Researcher: The target is a bacterial acyl-CoA thioester hydrolase: MAIYRYDVTVPASAIDENGHLNNVEYVRWMQAASIAHAHHTPCTRQTNAVGATWVVRSHRIEYLRAAFEGEQLAILTWISEIKKVRSQRKYTFFRVADQAILAQCETDWVFVDAQTGKPLSIPQAVADSFELVSDAQAPKTLG

The starting design is a 65-residue minibinder: MVEVVVVLERDGEERRLRLRARRLVRRPNGGYRPATVRIYYDPPPFDVYEEVLLEIFKKLEEKLR

Predicted structure:
Amino acid sequence: MAIYRYDVTVPASAIDENGHLNNVEYVRWMQAASIAHAHHTPCTRQTNAVGATWVVRSHRIEYLRAAFEGEQLAILTWISEIKKVRSQRKYTFFRVADQAILAQCETDWVFVDAQTGKPLSIPQAVADSFELVSDAQAPKTLG
Amino acid sequence: MVEVVVVLERDGEERRLRLRARRLVRRPNGGYRPATVRIYYDPPPFDVYEEVLLEIFKKLEEKLR
Repeated sequence: MAIYRYDVTVPASAIDENGHLNNVEYVRWMQAASIAHAHHTPCTRQTNAVGATWVVRSHRIEYLRAAFEGEQLAILTWISEIKKVRSQRKYTFFRVADQAILAQCETDWVFVDAQTGKPLSIPQAVADSFELVSDAQAPKTLG
Repeated sequence: MVEVVVVLERDGEERRLRLRARRLVRRPNGGYRPATVRIYYDPPPFDVYEEVLLEIFKKLEEKLR
């Protein structure tokens, strides 16, 4: 599936001293959604088969609207680009109740040797695990 | 911009992980300023636990406010 949906309910433990979802939790859930998506494809198995792993190079997070304890969130995530040793993943966080966009995010991932951390060329089998979604095709609603 | 250098020691070897975070301002044409944060990990931290990276991110993001 090109676009993966990851659902989470905002727990009390994720609330900061200002009474809303802590900004760090977006990063935590970006990582959880990425792992879940990869597990629903051959990507994780194919990556492990060549002794590689994916490691973050950068995140960009645009925080648009606060979220609060008990709210249901849906994170849509997809791969927007694959290069020789890197891929780009994008995310949109939605509040389910009103479909408000809470955050728009991206991660640059590097494909590396799991033992040394050195960049490796992404094998075709790994690249083929994902159907790319361009910015023009990116979801603007939950559907 | 905030930069932190984390010194990691593993099996008697020291290496450095540089984290750089900045707050980006969208075009100034409205009544509010959205919060955009970018963080770079240099080099990519293949041997650092996720929870450690999240805790560092939290502290860096707080300093950008």

How does it sit?

Modeller: Its third strand pairs with a target strand, with binder A35, V37, I39 and Y41 making backbone hydrogen bonds to target Y63, I61, H59 and R57. The following loop lies over target V55, and the binder's helix rests L54 and F57 against target V24 and V27. All structures and outcomes here are computed and would need experimental confirmation.

Researcher: The first round swaps binder T36->V. Does that variant hold the target more tightly?

Modeller: Seemingly yes, with a large predicted gain, so V36 is kept. On the pairing strand, threonine lay against target R60; valine reaches both R60 and E62. Binder R23 also gains a salt bridge to target E62, though the loop loses some contacts. Valine's preference for strands may contribute.

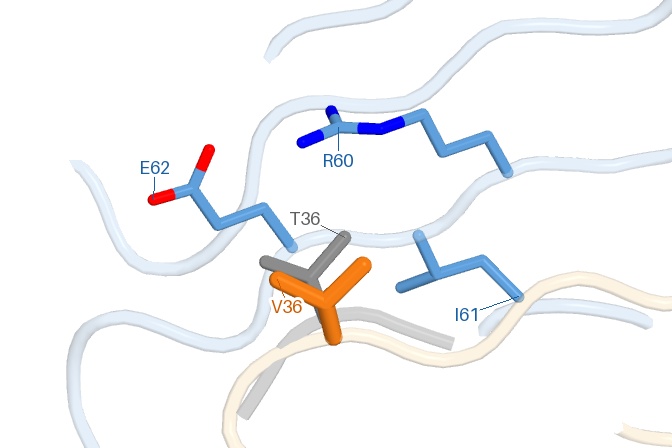
T36->V beside target R60, I61 and E62, with the old side chain gray, the new one orange and target residues blue. The close-ups each come from a single predicted structure, whose polar contacts are dashed; some don't hold up in repeat predictions, and the text doesn't count them.

Researcher: What verdict would you give F46->G in the loop?

Modeller: Unfavourable; predicted binding drops sharply. The ring lay against target V55, V112 and G117, whereas glycine only grazes V55. Lost packing and added flexibility probably both hurt this version of the loop.

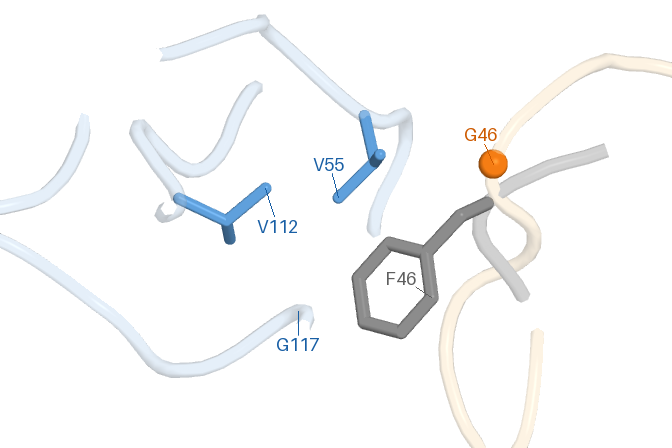
F46->G with target V55, V112 and G117.

Researcher: Is R22->E worse at binding than the best design so far?

Modeller: No, it is predicted to be better, and E22 is carried forward. Neither side chain on this second strand touches the target consistently. Removing positive charge may suit the arginine-bearing target strand, but no direct contact explains the gain.

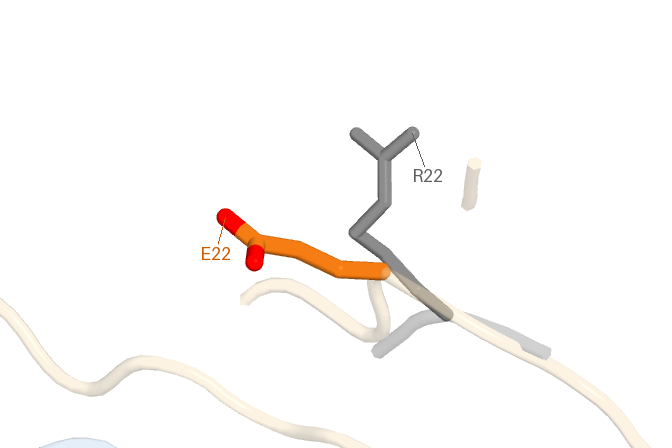
R22->E, with no target residue close enough to draw.

Researcher: Does Y40->Q tighten the hold?

Modeller: Seemingly not; the modelled grip stays similar, so Y40 remains. Tyrosine rests on target S58 from the pairing strand, while glutamine only brushes R57 and S58. A new salt bridge from binder E22 to target R60 may offset lost packing.

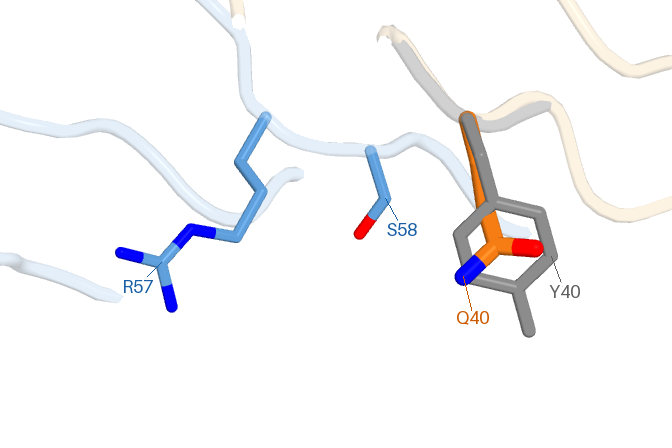
Y40->Q with target R57 and S58.

Researcher: What is your verdict on L54->I in the helix?

Modeller: Neutral; computed binding is flat, and leucine stays. Its packing against target V24 gives way to glancing contacts with V24 and R28. Isoleucine is just as bulky and nonpolar, which may be enough.

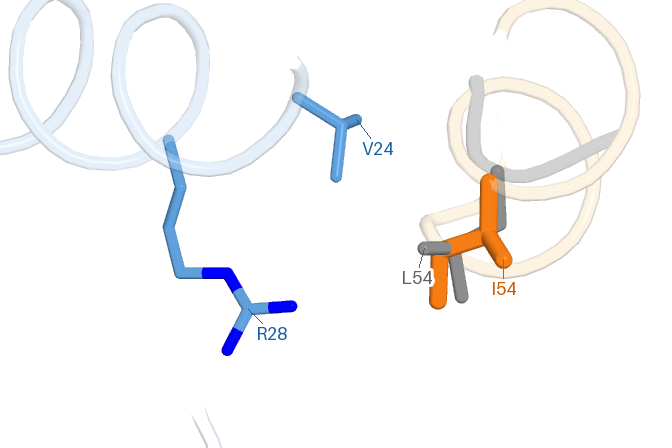
L54->I with target V24 and R28.

Researcher: Does V36->Q bind worse than the best design so far?

Modeller: No, it is predicted to be equivalent, and V36 stays. Glutamine gives up packing on target E62 but adds a hydrogen bond to R60 while still lying against it. That looks like an even trade, so this position need not be hydrophobic.

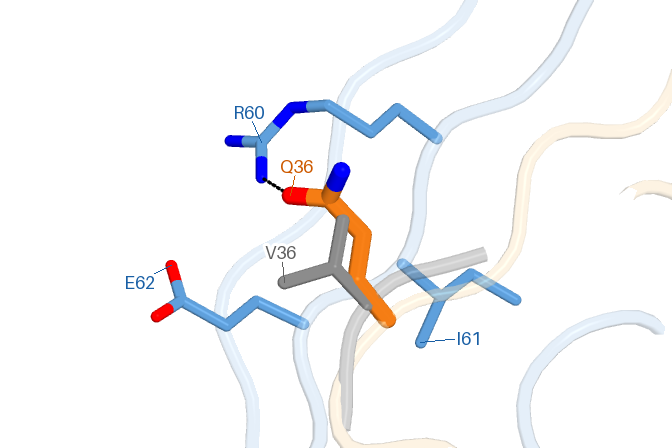
V36->Q with target R60, I61 and E62.

Researcher: Does E61->M hold on more tightly?

Modeller: Seemingly not; its predicted grip loosens. This helix glutamate only skims target N23, and methionine finds no lasting partner. Binder V37 also loses its packing on target I61. The site may prefer a charged group, though the contacts say little about why.

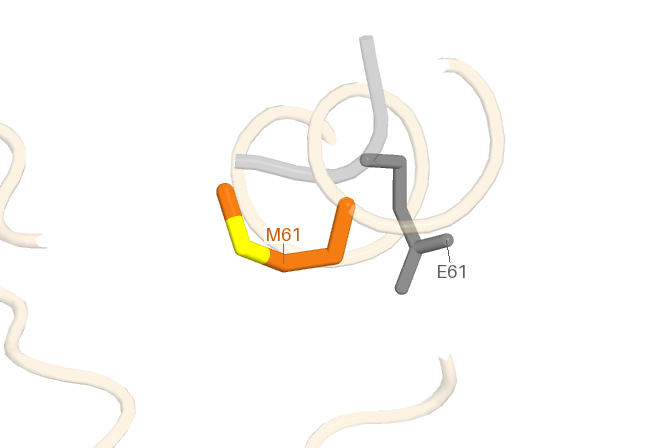
E61->M, with the old binder laid onto the new pose and no target residue near enough to draw.

Researcher: How would you judge Y40->N?

Modeller: Neutral; expected binding is level, and the swap is set aside. Like glutamine, asparagine scarcely reaches target R57 and S58. Binder E22 gains a salt bridge to target R60, while binder R65 loses one to target E17.

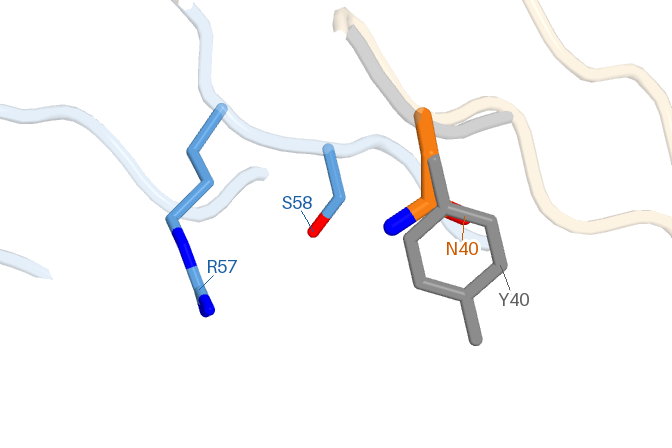
Y40->N with target R57 and S58.

Researcher: Is Y40->F worse than the best design so far?

Modeller: No, it is computed to be equivalent. Phenylalanine rests on target S58 as tyrosine does, suggesting that the hydroxyl adds little. Y40 is retained.

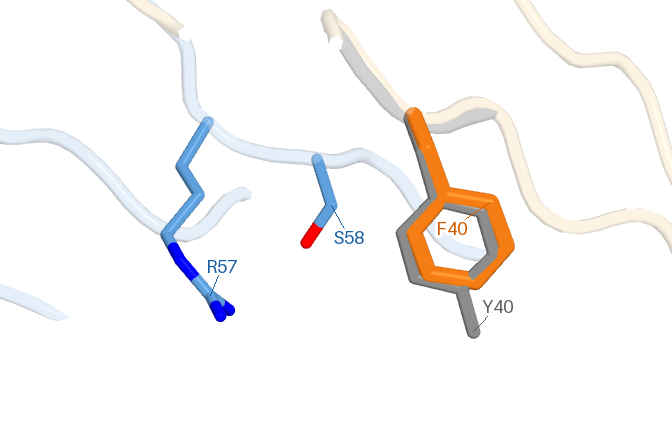
Y40->F with target R57 and S58.

Researcher: Does I39->N grip more firmly?

Modeller: Seemingly not; the predicted grip is far looser. In the middle of the pairing strand, asparagine keeps the backbone bond and packing with target H59, even adding a hydrogen bond to its backbone. Those contacts don't explain the loss. Asparagine may be a poorer strand former here, or a polar group where a hydrophobic one is needed.

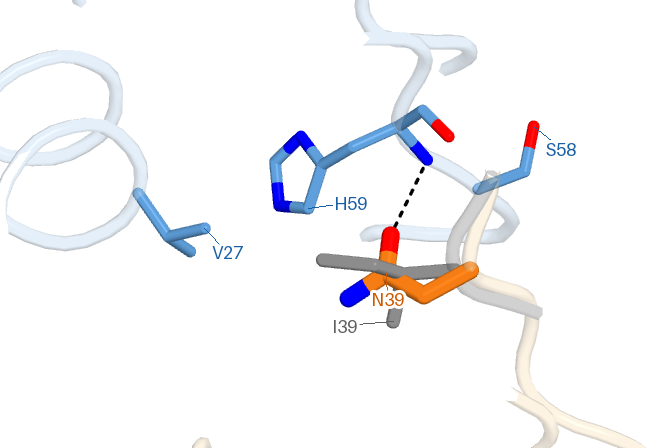
I39->N with target V27, S58 and H59.

Researcher: What verdict does A35->N get?

Modeller: Unfavourable; modelled binding goes down. The backbone bond to target Y63 survives, but nearby binder V37 stops packing against target I61. A larger side chain may sit awkwardly at this end of the pairing.

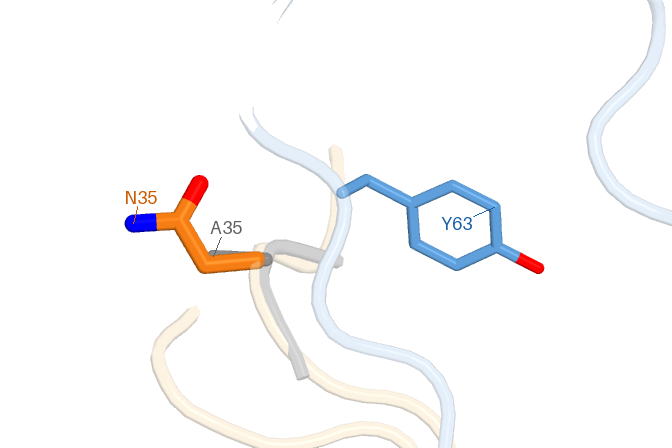
A35->N with target Y63.

Researcher: Is F57->N worse than the best design so far?

Modeller: Yes, it is predicted to be much worse. The ring spans target N23, V24 and V27, while asparagine reaches only V24. Binder V37 and Y41 lose some packing too. A small polar amide probably cannot cover this largely nonpolar patch of target helix.

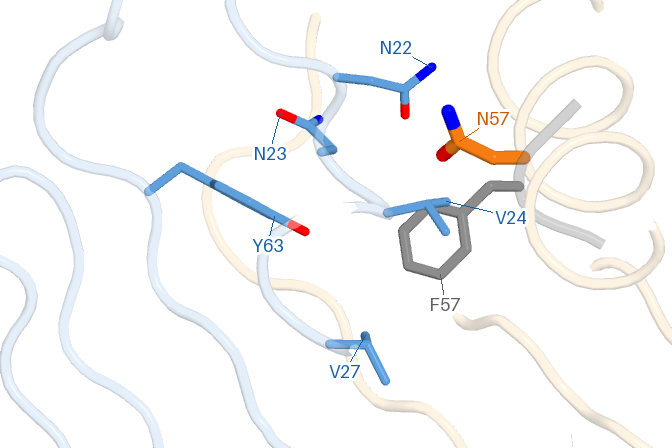
F57->N with target N22, N23, V24, V27 and Y63.

Researcher: Does binder A35->I hold the target more tightly?

Modeller: Seemingly not; the computed grip loosens greatly. The backbone bond to target Y63 again persists, while binder R65 loses its salt bridge to target E17. Since polar and nonpolar replacements both fare worse than alanine, size is the likelier problem.

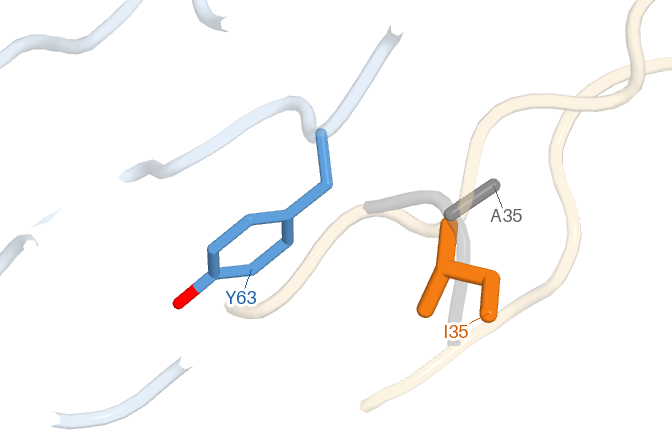
A35->I with target Y63.

Researcher: What verdict would you give P45->V together with F46->G?

Modeller: Neutral; predicted binding is flat, and neither is adopted. Proline only grazed target V55, whereas valine, which has the backbone NH that proline lacks, hydrogen bonds to the backbone of target V56. Glycine brushes target Q31, W54 and V55. The new bond may compensate for glycine, but F46 has no stable contact in the best design so far, so there may also be less to lose than before.

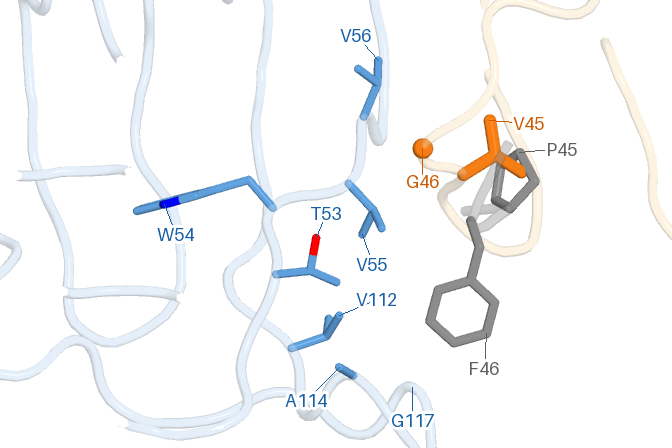
P45->V and F46->G with target residues including W54, V55 and V56.

Researcher: Is P45->M alone worse than the best design so far?

Modeller: No, it is modelled as equivalent, so proline stays. Methionine also makes the backbone bond to target V56, and binder F46 settles against target I35 and W109. However, binder V37, I39 and Y41 each lose packing, which may cancel the benefit.

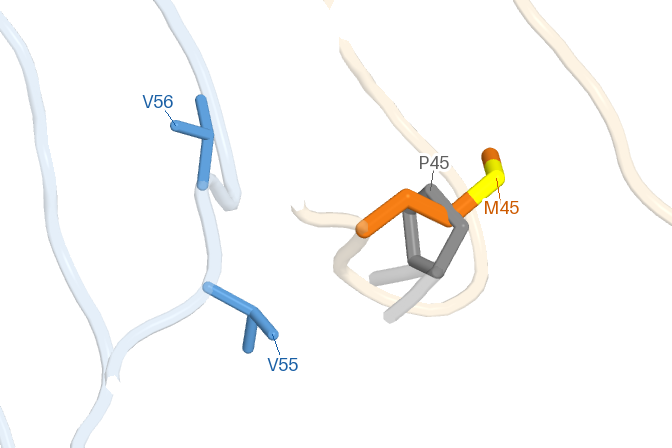
P45->M with target V55 and V56.

Researcher: Does F57->W with E61->Q tighten the hold?

Modeller: Seemingly not; the expected grip loosens. Tryptophan hydrogen bonds to target N22 and reaches Y63, but leaves V27. Glutamine skims target D16 and N22 instead of N23. Uncovering the valine or removing the charge could be responsible; this round cannot separate them.

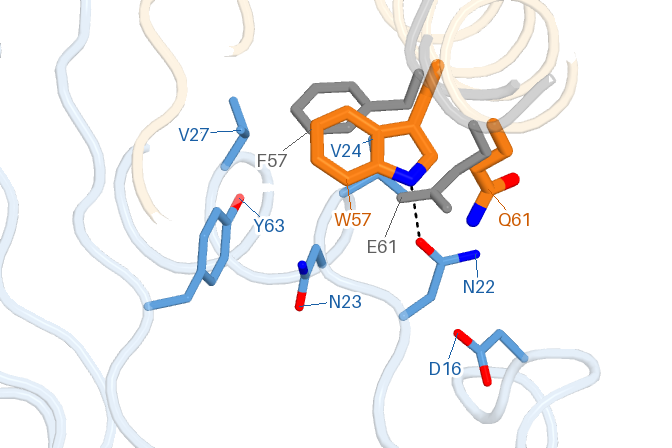
F57->W and E61->Q with target D16, N22, N23, V24, V27 and Y63.

Researcher: How would you judge E61->V?

Modeller: Unfavourable; predicted binding falls. The light touch on target N23 disappears and the binder shifts, with its E51 replacing E50 as the salt-bridge partner of target R28. Methionine also fared worse, so losing glutamate may matter more than valine's poor fit to helices.

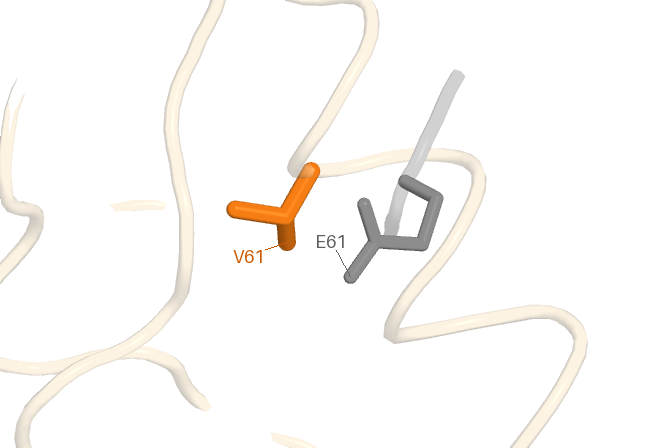
E61->V, with the old binder laid onto the new pose and no target residue near enough to draw.

Researcher: Is L8->Y with P45->V worse than the best design so far?

Modeller: No, it is predicted to be better, and both are kept. Position 8, on the binder's first strand, makes no lasting target contact either way. V45 replaces proline's faint touch on target V55 with the backbone bond to V56. Binder Y41 gains a hydrogen bond to target H59, and binder F46 bonds through its backbone to target Q31 and lies against target I35. Longer backbone pairing plausibly helps, but neither swap is tested alone, so neither gets sole credit.

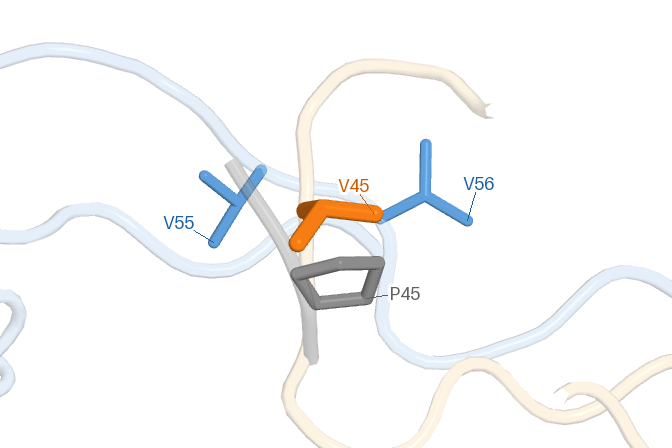
P45->V with target V55 and V56.

Researcher: Does E50->R hold on more tightly?

Modeller: Seemingly not; the modelled grip stays similar, and E50 remains. This helix glutamate forms a salt bridge with target R28. Arginine bridges to target E25 instead, while lying against the like-charged R28. Having both charges nearby may let the target accommodate either.

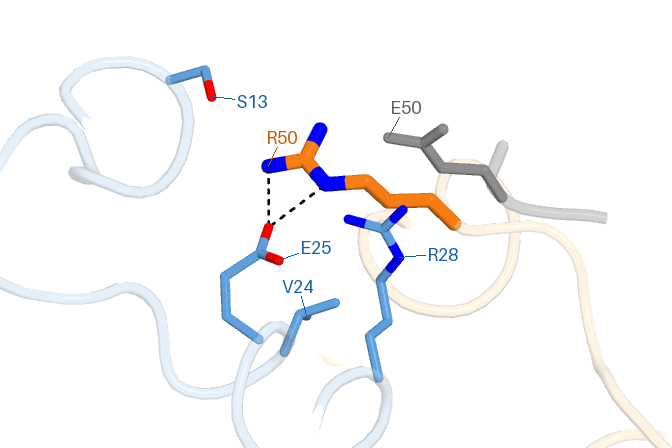
E50->R with target S13, V24, E25 and R28.

Researcher: Which design comes out best overall?

Modeller: The one carrying L8->Y, R22->E, T36->V and P45->V, predicted to bind far better than the start, with a confidently modelled interface: MVEVVVVYERDGEERRLRLRAERLVRRPNGGYRPAVVRIYYDPPVFDVYEEVLLEIFKKLEEKLR

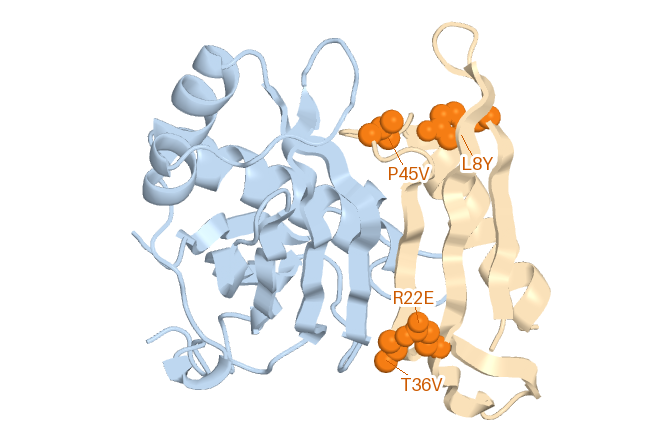
The whole final complex, with the target pale blue, the binder pale orange and side chains that differ from the start as orange spheres.

Researcher: So what does this target want from a binder?

Modeller: The predictions favour a strand that pairs along target V56 to Y63 through binder positions 35, 37, 39 and 41, extended by a backbone bond from 45. They prefer small alanine at 35, isoleucine over asparagine at 39, and valine or glutamine over threonine at 36, beside target R60. On the binder's helix, they favour phenylalanine at 57, covering target V24 and V27, and glutamate at 61.

Elsewhere on the binder, glutamate is preferred to arginine at 22, and Y8 with V45 is favoured as a pair. Positions 40, 50 and 54 tolerate the swaps tried. The predictions argue against bulk at 35, asparagine at 39 or 57, nonpolar replacements at 61, and glycine at 46 while proline precedes it.